Antibody Fv design against a VapC family toxin

A binder at this site has to cover exposed aromatic and aliphatic side chains while also accommodating the glutamates and arginines around them, which are costly to bury without a partner. The target is a type II toxin-antitoxin system VapC family toxin from Alphaproteobacteria, and the site spans helices and adjoining loops. All structures and binding changes here come from computation, not from the lab.

Target sequence: MYFDGTTLITLLADPDRAAAALVGAHRRFTSPLAVIEVLAARPDAGVTEFLDAQGIELRDMPPAHRLVEFAQAEGGADVGRLLHGACAAYYEAEVFVLPPQV

Starting Fv: VH: EVQLQQSGAELVKPGSSVKISCKTSGDTKKVYFINWVKQSHGKSLEWIGNIQPLWEQIRYNQKFKGKATLTVDKSSSTAYIQLNSLTSEDSAVYYCARQDYNLAGYQYTYFAYWGQGTTLTVSS VL: DIVMTQSPASLSASVGDTVTITCRASEFIRNKLTWYQQKQGGSPQLLVYAASNLADAVPSRFSGSGSGTQFSLKINRLQPEDFGTYYCQHYSSYSAAFGGGTKLEIK

Predicted starting complex, target first:
């Protein structure tokens, strides 16, 4: 399961929701892009502690030539979506989708 | 429009190998998988595995590991399945199917495009 | 490994009937389920994706429903051209599984 920046921001803001939502999520990981997005929105966020507490691995971005190949093949999207999409695809993972809140 | 053209029917002997091709035409700029599906006599459909041509990432159904080998020639937009150590149980129709990436949802979708099928007959 | 259990294996019905085919996943799959129709001599054709969305040009008498582990395909006002075999399929980015199929025969 790959976690993008928007998801991490939401989970950090609501720890009780995070604990419930992550039940059954396997092979949890994120990227430097997602971490930077969290810190850009909330510079004082305890993102490292959160990742450790939730068992979410921080992996490297894909190699630059793989990112370029993905962007050339996919096209027509914003940079953030392309980079997150490439991360999930490179590591052969599905993107975690946060359940709707009632 | 995306189209998948498979190679023709094969009649082969037990113990041999066969290689079936699947050529994609149309929009080739998208990220996609080529999936391979076996249809045995009767009606059973079985997923064999897939290959992503962009990065040549390959997955197999565990049942078909050692039986099937998936490859791609990116320059010709052609995917291949090689079936080894053939027995009568390998006699079936083999389909390729294209599964496109939907970046809006960060996921591969359903099998939208199917080849016409390749009949493999293994007979002594 | 996700197993799709489809029932019934075969079904006879008259033109004008309403029929329902069911599919159960061995694990929670949300809405990642497709329905295909295969006519004799042809390739599978998409009917329904994401459990409930009709593919283009599919008549509105077809409908899909369900989520999680239980799914159904309903055909209202059965027509002669609906004869064939129907398959459910779970898909993910990195695996797929098919149901055993339902042969629909028109009386």
């Amino acid at each position: 399961m790959y976690f993008d920046g928007t998801t991490l921001i939401t989970l950090l803001a609501d720890p009780d929701r995070a604990a419930a939502a992550l039940v059954g999520a396997h092979r949890r990981f994120t990227s430097p892009l997602a971490v930077i997005e969290v810190l850009a929105a909330r510079p004082d966020a305890g993102v490292t502690e959160f990742l450790d507490a939730q068992g979410i691995e921080l992996r490297d971005m894909p190699p630059a030539h793989r990112l370029v190949e993905f962007a050339q093949a996919e096209g027509g999207a914003d940079v953030g979506r392309l980079l997150h999409g490439a991360c999930a695809a490179y590591y052969e993972a599905e993107v975690f989708v946060l359940p709707p809140q009632v | 429009e995306v189209q998948l053209q498979q190679s023709g029917a094969e009649l082969v002997k037990p113990g041999s190998s066969v290689k079936i091709s699947c050529k994609t035409s149309g929009d080739t700029k998208k990220v996609y998988f080529i999936n391979w599906v076996k249809q045995s006599h009767g009606k059973s459909l079985e997923w064999i595995g897939n290959i992503q041509p962009l990065w040549e990432q390959i997955r197999y159904n565990q049942k078909f590991k050692g039986k099937a080998t998936l490859t791609v020639d990116k320059s010709s937009s052609t995917a291949y399945i090689q079936l080894n150590s053939l027995t009568s149980e390998d006699s079936a129709v083999y389909y390729c199917a294209r599964q496109d990436y939907n970046l809006a949802g960060y996921q591969y979708t359903y099998f939208a495009y199917w080849g016409q099928g390749t009949t493999l007959t293994v007979s002594s | 490994d996700i197993v799709m259990t489809q029932s019934p294996a075969s079904l006879s019905a008259s033109v004008g009937d309403t029929v329902t085919i069911t599919c159960r996943a061995s694990e929670f799959i949300r809405n990642k389920l497709t329905w295909y129709q295969q006519k004799q001599g042809g390739s599978p054709q998409l009917l329904v994706y994401a459990a409930s969305n009709l593919a283009d040009a599919v008549p509105s008498r077809f409908s899909g429903s369900g989520s999680g582990t239980q799914f159904s395909l309903k055909i209202n006002r059965l027509q002669p051209e609906d004869f064939g075999t129907y398959y459910c399929q779970h898909y993910s980015s990195y695996s797929a599984a098919f149901g055993g199929g339902t042969k629909l025969e028109i009386k």

Antibody residues are marked HC (heavy chain) or LC (light chain), and residues without a prefix are the target's. Numbering is sequential along each chain rather than by an antibody scheme. Each trial is compared with the parent sequence, the best design up to that point.

In the starting model, HC V31, L54, W55, Y101 and L103 surround target F70. HC Y106 lies along the neighboring helix, while HC CDR2 and the light chain meet the acidic loop carrying E92 and E94.

Trial 1, HC L54->I + HC Y106->F, is predicted to bind worse. In the parent, the leucine touches E69, F70 and A73, and the tyrosine lies against R81, H84, G85 and V95. The variant has no reliable pose, so earlier branching at one position and the missing hydroxyl at the other are both possible causes.

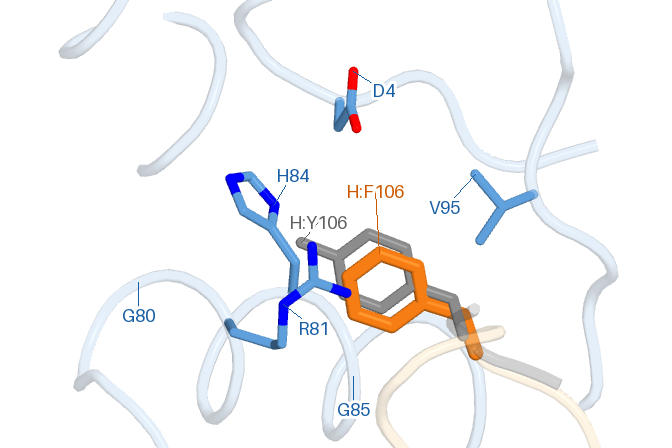
HC Y106->F near target R81, H84, G85 and V95, with the old side chain gray, the new one orange and target residues blue. Throughout, dashed lines are the polar contacts of just the one model drawn; the text follows the consensus of the predictions, so the two can differ.

In trial 2, HC L54->Y + HC L103->S + HC A104->V, predicted affinity is much lower. Serine cannot supply the nonpolar surface that HC L103 lays on F70, R81 and L82. Added bulk at HC 54, and at HC 104 where the backbone hydrogen-bonds to R81, may also interfere, though the model settles on no clear complex.

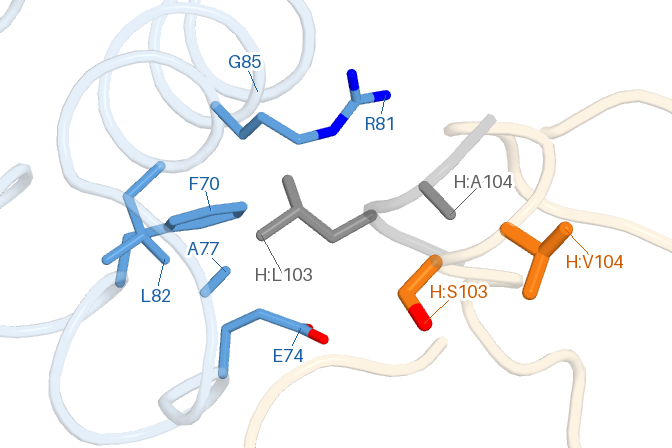
HC L103->S + HC A104->V near target F70, R81 and L82, overlaid on the parent pose.

Trial 3, HC Y106->H + LC Y94->L, strongly underperforms in silico. Both tyrosines give way to smaller side chains, one against the R81 helix and the other along E92, A93 and E94. Reduced coverage is a plausible cause, but the new contacts are uncertain.

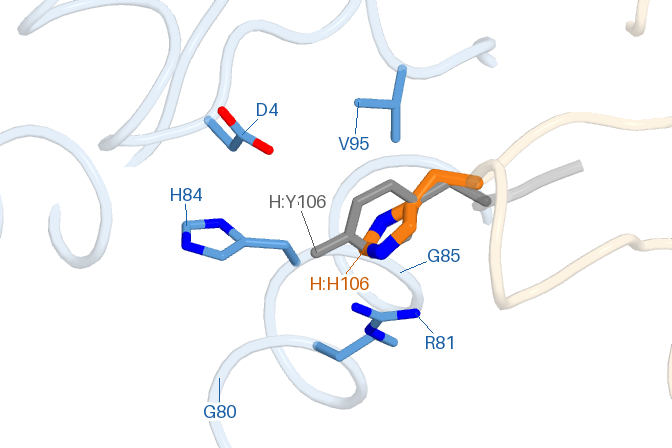
HC Y106->H beside target R81, H84, G85 and V95.

For trial 4, HC L54->F + HC Y101->A + LC S92->N, the result is computed to be highly unfavorable. Alanine removes the ring that meets F70 and G85, and phenylalanine enlarges the residue facing A73. LC S92 only grazes E94, so the heavy-chain replacements are likelier causes, although no dependable pose confirms this.

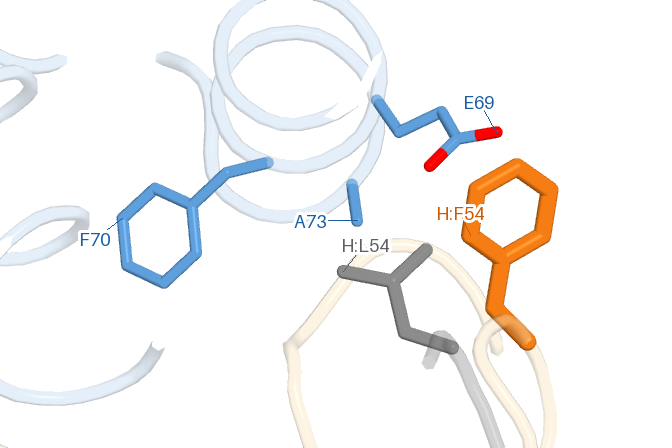
HC L54->F near target E69, F70 and A73, overlaid on the parent pose.

Trial 5, HC W55->G + HC Y108->F + LC R30->G, is predicted to be severely damaging. HC W55 spans R66, F70, A89 and Y90 and hydrogen-bonds to E69, none of which glycine's missing side chain can do. The other two residues only brush A89 and V97, respectively. The variant cannot be placed reliably, but losing the indole is the natural suspect.

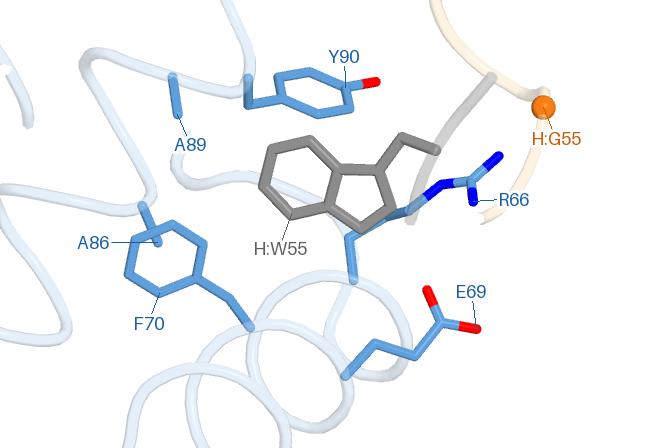
HC W55->G among target R66, E69, F70, A89 and Y90, overlaid on the parent pose.

With HC L54->P + HC R59->T + LC Y94->D, trial 6 is predicted to bind far worse. Proline constrains the CDR2 backbone, threonine gives up the HC R59 salt bridge to E92, and aspartate brings negative charge toward E92 and E94. Any of these could explain why no clear binding mode emerges.

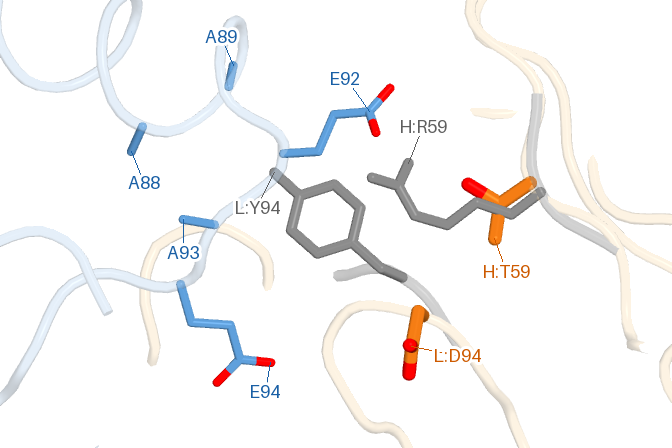
LC Y94->D + HC R59->T near target E92, A93 and E94, overlaid on the parent pose.

Trial 7, HC K30->D + HC V31->R + LC Y94->M, has much lower predicted affinity. HC K30 is marginal, just reaching A73, but HC V31 fits against F70 and E74, where a long charged side chain may be awkward. Methionine also removes the ring along the acidic loop. The variant's placement is unresolved.

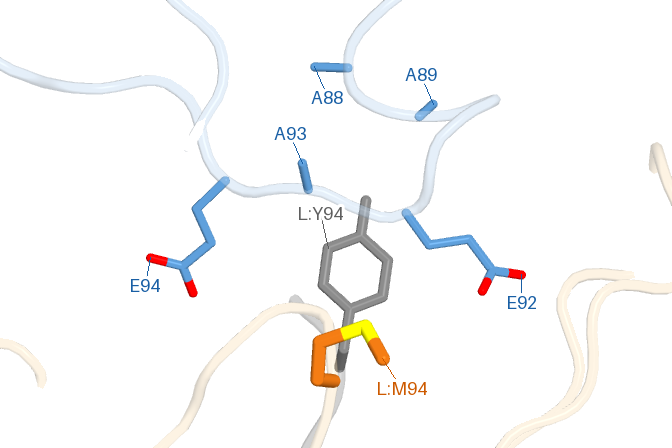
LC Y94->M beside target E92, A93 and E94, overlaid on the parent pose.

Trial 8, HC W55->F + HC Q57->H + LC K32->H, underperforms in silico. Phenylalanine stays aromatic but cannot hydrogen-bond to E69, and a mostly neutral histidine is a poor substitute in the LC K32 salt bridge to E94. HC Q57 normally touches E92 and hydrogen-bonds to the Y90 backbone. Without a trustworthy pose, these effects cannot be separated.

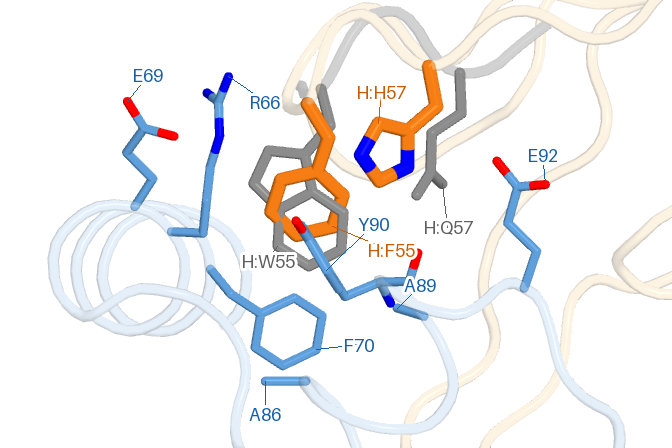
HC W55->F + HC Q57->H near target E69, F70, Y90 and E92.

In trial 9, HC L54->W + HC Q57->H + HC R59->K is computed to be strongly unfavorable, with no convincing pose. The replacements facing Y90 and E92 roughly preserve size or charge, whereas tryptophan is far larger than the leucine against E69, F70 and A73. Every variant altering HC L54 has fallen behind, suggesting a shape-specific fit.

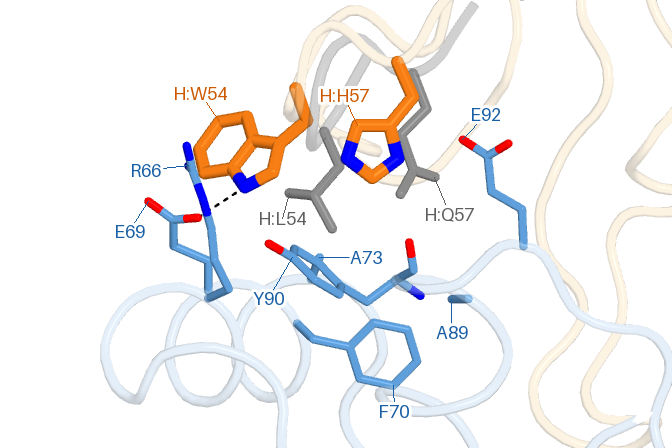
HC L54->W + HC Q57->H near target E69, F70, A73, Y90 and E92.

Trial 10, HC K29->S + HC F33->L + HC Q57->H, is predicted to bind better, and all three replacements enter the parent sequence. HC H57 rests against Y90 and E92, trading a backbone hydrogen bond for ring contact. HC 29 loses a faint contact with E74, and HC 33 has no lasting target contact before or after. Credit cannot be assigned, but the losses in trials 8 and 9 now seem more likely to come from the replacements accompanying the histidine.

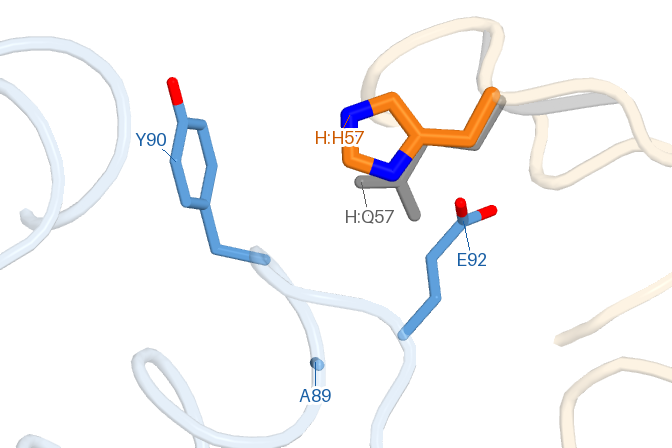
HC Q57->H beside target A89, Y90 and E92.

Predicted affinity for trial 11, HC Y101->R + LC K32->Y, is lower. In this parent, HC Y101 touches F70, G85 and A89 and hydrogen-bonds to the G85 backbone. Arginine keeps contact with F70 and G85 and gains a salt bridge to E74, but loses A89 and the hydrogen bond. LC Y32 touches M1 instead of pairing with E94.

HC L103 also loses its packing against F70, R81 and L82. New hydrogen bonds from its backbone to R81 and from HC Y106 to D4, plus contact between HC Q107 and V95, apparently do not compensate.

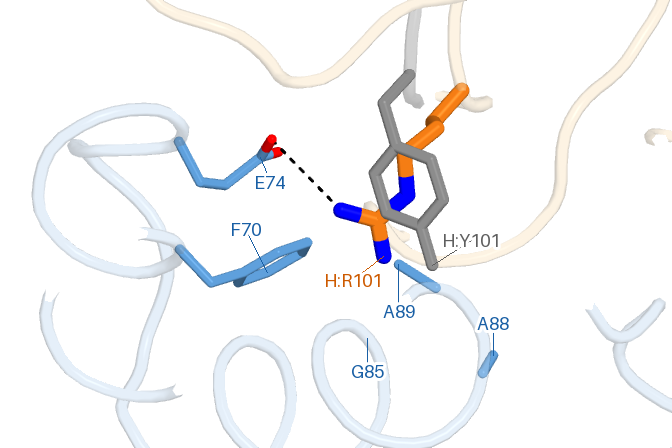
HC Y101->R near target F70, E74, G85 and A89.

Trial 12, HC K30->Y + LC K32->D + LC S93->E, is predicted to be very damaging. Beyond changing a peripheral residue near A73, it puts acids at two positions that bind E94, one by a salt bridge and one through the backbone. Repulsion is a reasonable inference, though the complex is poorly defined.

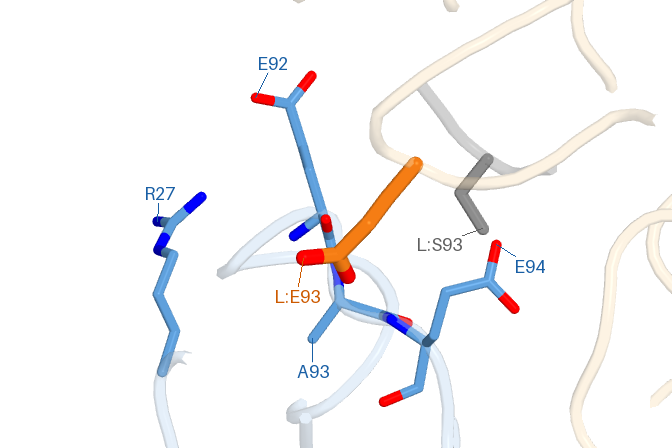
LC S93->E near target E92, A93 and E94, overlaid on the parent pose.

Trial 13, HC Y101->W + HC L103->F + LC R30->K, underperforms by a wide margin in silico. Two residues bordering F70 grow at once, which may crowd it, and the arginine now touching V97 is shortened. There is no credible pose to test this reading.

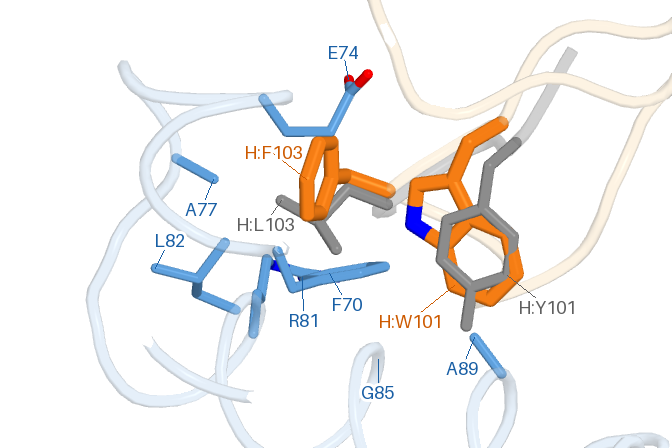
HC Y101->W + HC L103->F around target F70, R81, L82 and G85.

In trial 14, HC R59->F + HC Q107->E + LC R30->S, predicted affinity is far lower. The variant removes the positive charges by E92 and V97 and adds an acid where HC Q107 skims E94. Its pose is uncertain, but the shift toward negative charge probably suits this loop poorly.

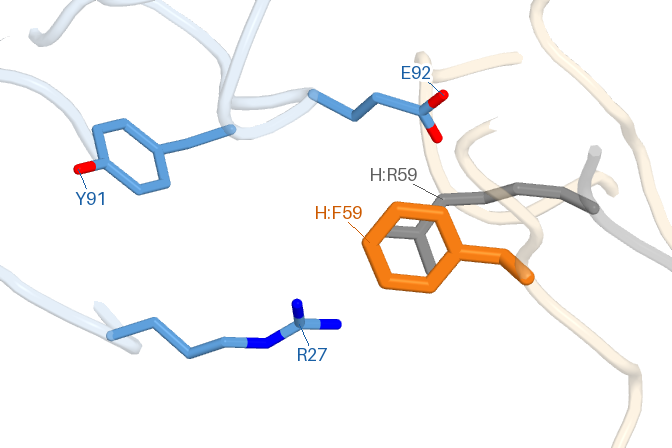
HC R59->F near target Y91 and E92.

Trial 15, HC R59->E + HC G105->A + LC R30->S, is predicted to bind much worse and again lacks a defined pose. Glutamate turns the attraction to E92 into likely repulsion, LC R30 is lost again, and a methyl group is added where HC G105 lightly meets V95.

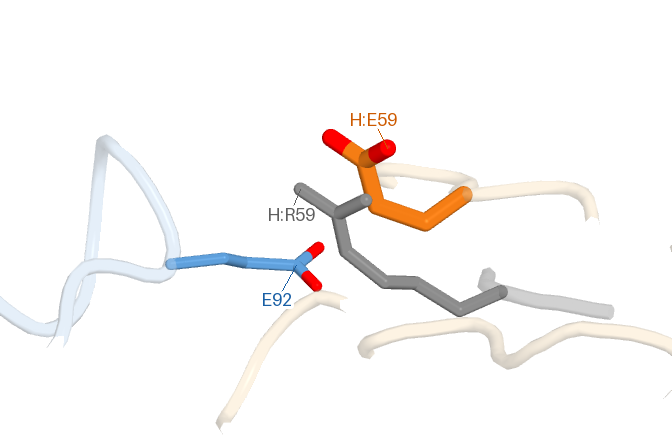
HC R59->E beside target E92.

Trial 16, HC S29->R + HC P53->T + HC Q107->Y, is predicted to be tolerated, with essentially no change, and the parent stays. None of the new residues holds a target contact. The faint HC Q107 contact with E94 disappears, as does that of LC R30 with V97, suggesting that neither contributes much.

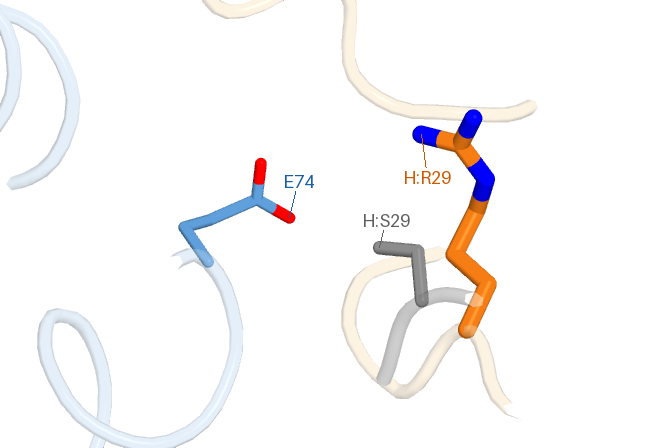
HC S29->R with target E74.

Trial 17, LC S92->Y + LC S93->N + LC A96->S, outperforms the parent in silico and replaces it. LC Y92 lies against E94, which serine only grazed. LC N93 keeps the backbone hydrogen bond to E94 and adds side-chain contact, while LC 96 stays off the target. Nearby, LC R30 gains a salt bridge to E94 and a hydrogen bond to the V95 backbone, and LC Y94 hydrogen-bonds to the A88 backbone. Together, the replacements appear to seat the light chain more closely on the loop.

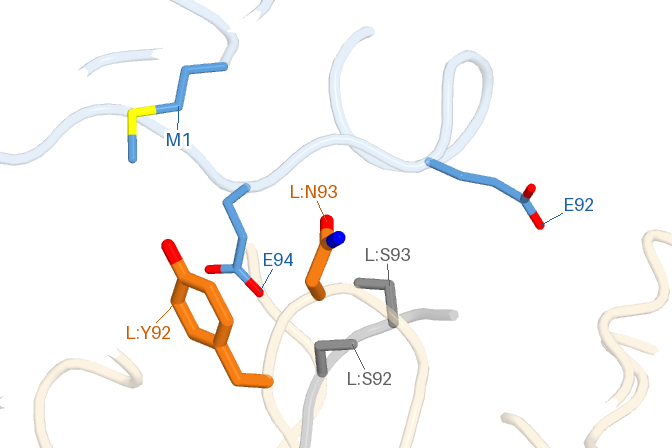
LC S93->N + LC S92->Y near target M1, E92 and E94, with the old binder overlaid on the new pose.

Trial 18, HC R59->K + LC L33->F, is predicted to be advantageous and is carried forward. Lysine keeps the charge but only brushes E92, losing the salt bridge, and LC 33 has no stable target contact in either form. HC L103 shifts from R81 and L82 toward E74. These contacts do not explain the gain, though they suggest that the E92 salt bridge is dispensable.

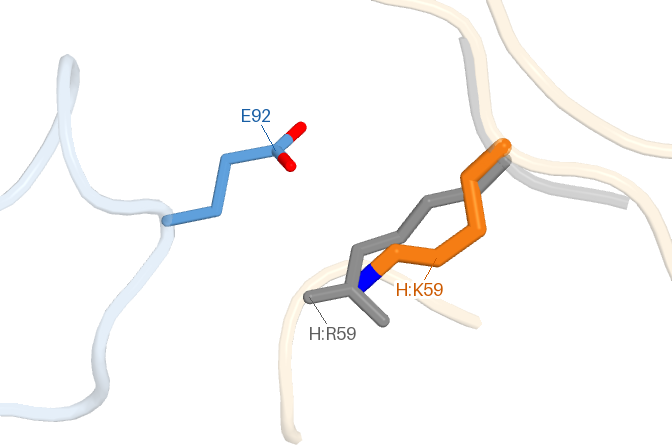
HC R59->K beside target E92.

The best design overall carries HC K29->S + HC F33->L + HC Q57->H + HC R59->K + LC L33->F + LC S92->Y + LC S93->N + LC A96->S. It is predicted to bind far better than the start, with moderate confidence in the modelled interface.

Final Fv: VH: EVQLQQSGAELVKPGSSVKISCKTSGDTSKVYLINWVKQSHGKSLEWIGNIQPLWEHIKYNQKFKGKATLTVDKSSSTAYIQLNSLTSEDSAVYYCARQDYNLAGYQYTYFAYWGQGTTLTVSS VL: DIVMTQSPASLSASVGDTVTITCRASEFIRNKFTWYQQKQGGSPQLLVYAASNLADAVPSRFSGSGSGTQFSLKINRLQPEDFGTYYCQHYYNYSSAFGGGTKLEIK

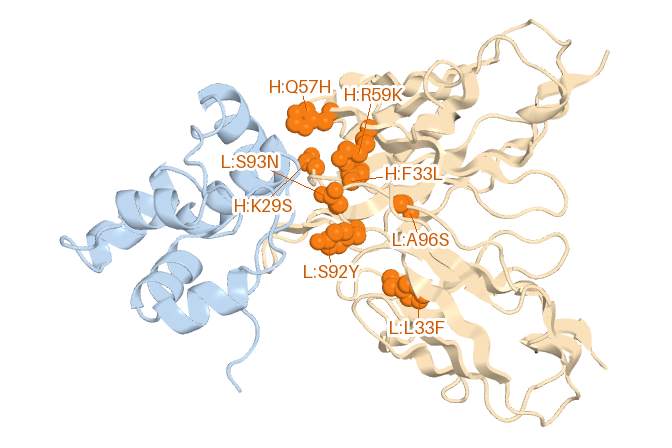
The final complex, with the target pale blue, the binder pale orange and side chains that differ from the start as orange spheres.

The predictions favor a closely fitted nonpolar surround for F70: compact aliphatic side chains at HC V31, L54 and L103, and rings at HC W55 and Y101 that also hydrogen-bond to E69 and the G85 backbone. They favor tyrosine at HC 106 along the R81 helix and at LC 94 along E92 and A93, with histidine at HC 57 against Y90. Target E94 is best served by positive charge from LC R30 and K32 and neutral contact from LC Y92 and N93. Near E92, the favored designs keep a basic residue at HC 59, with or without a salt bridge.

The predictions argue against acids facing the E92 to E94 loop, against enlarging or stripping the side chains around F70, and against giving up the interface tyrosines. Because every trial combines replacements, these preferences are inferred from patterns rather than isolated effects.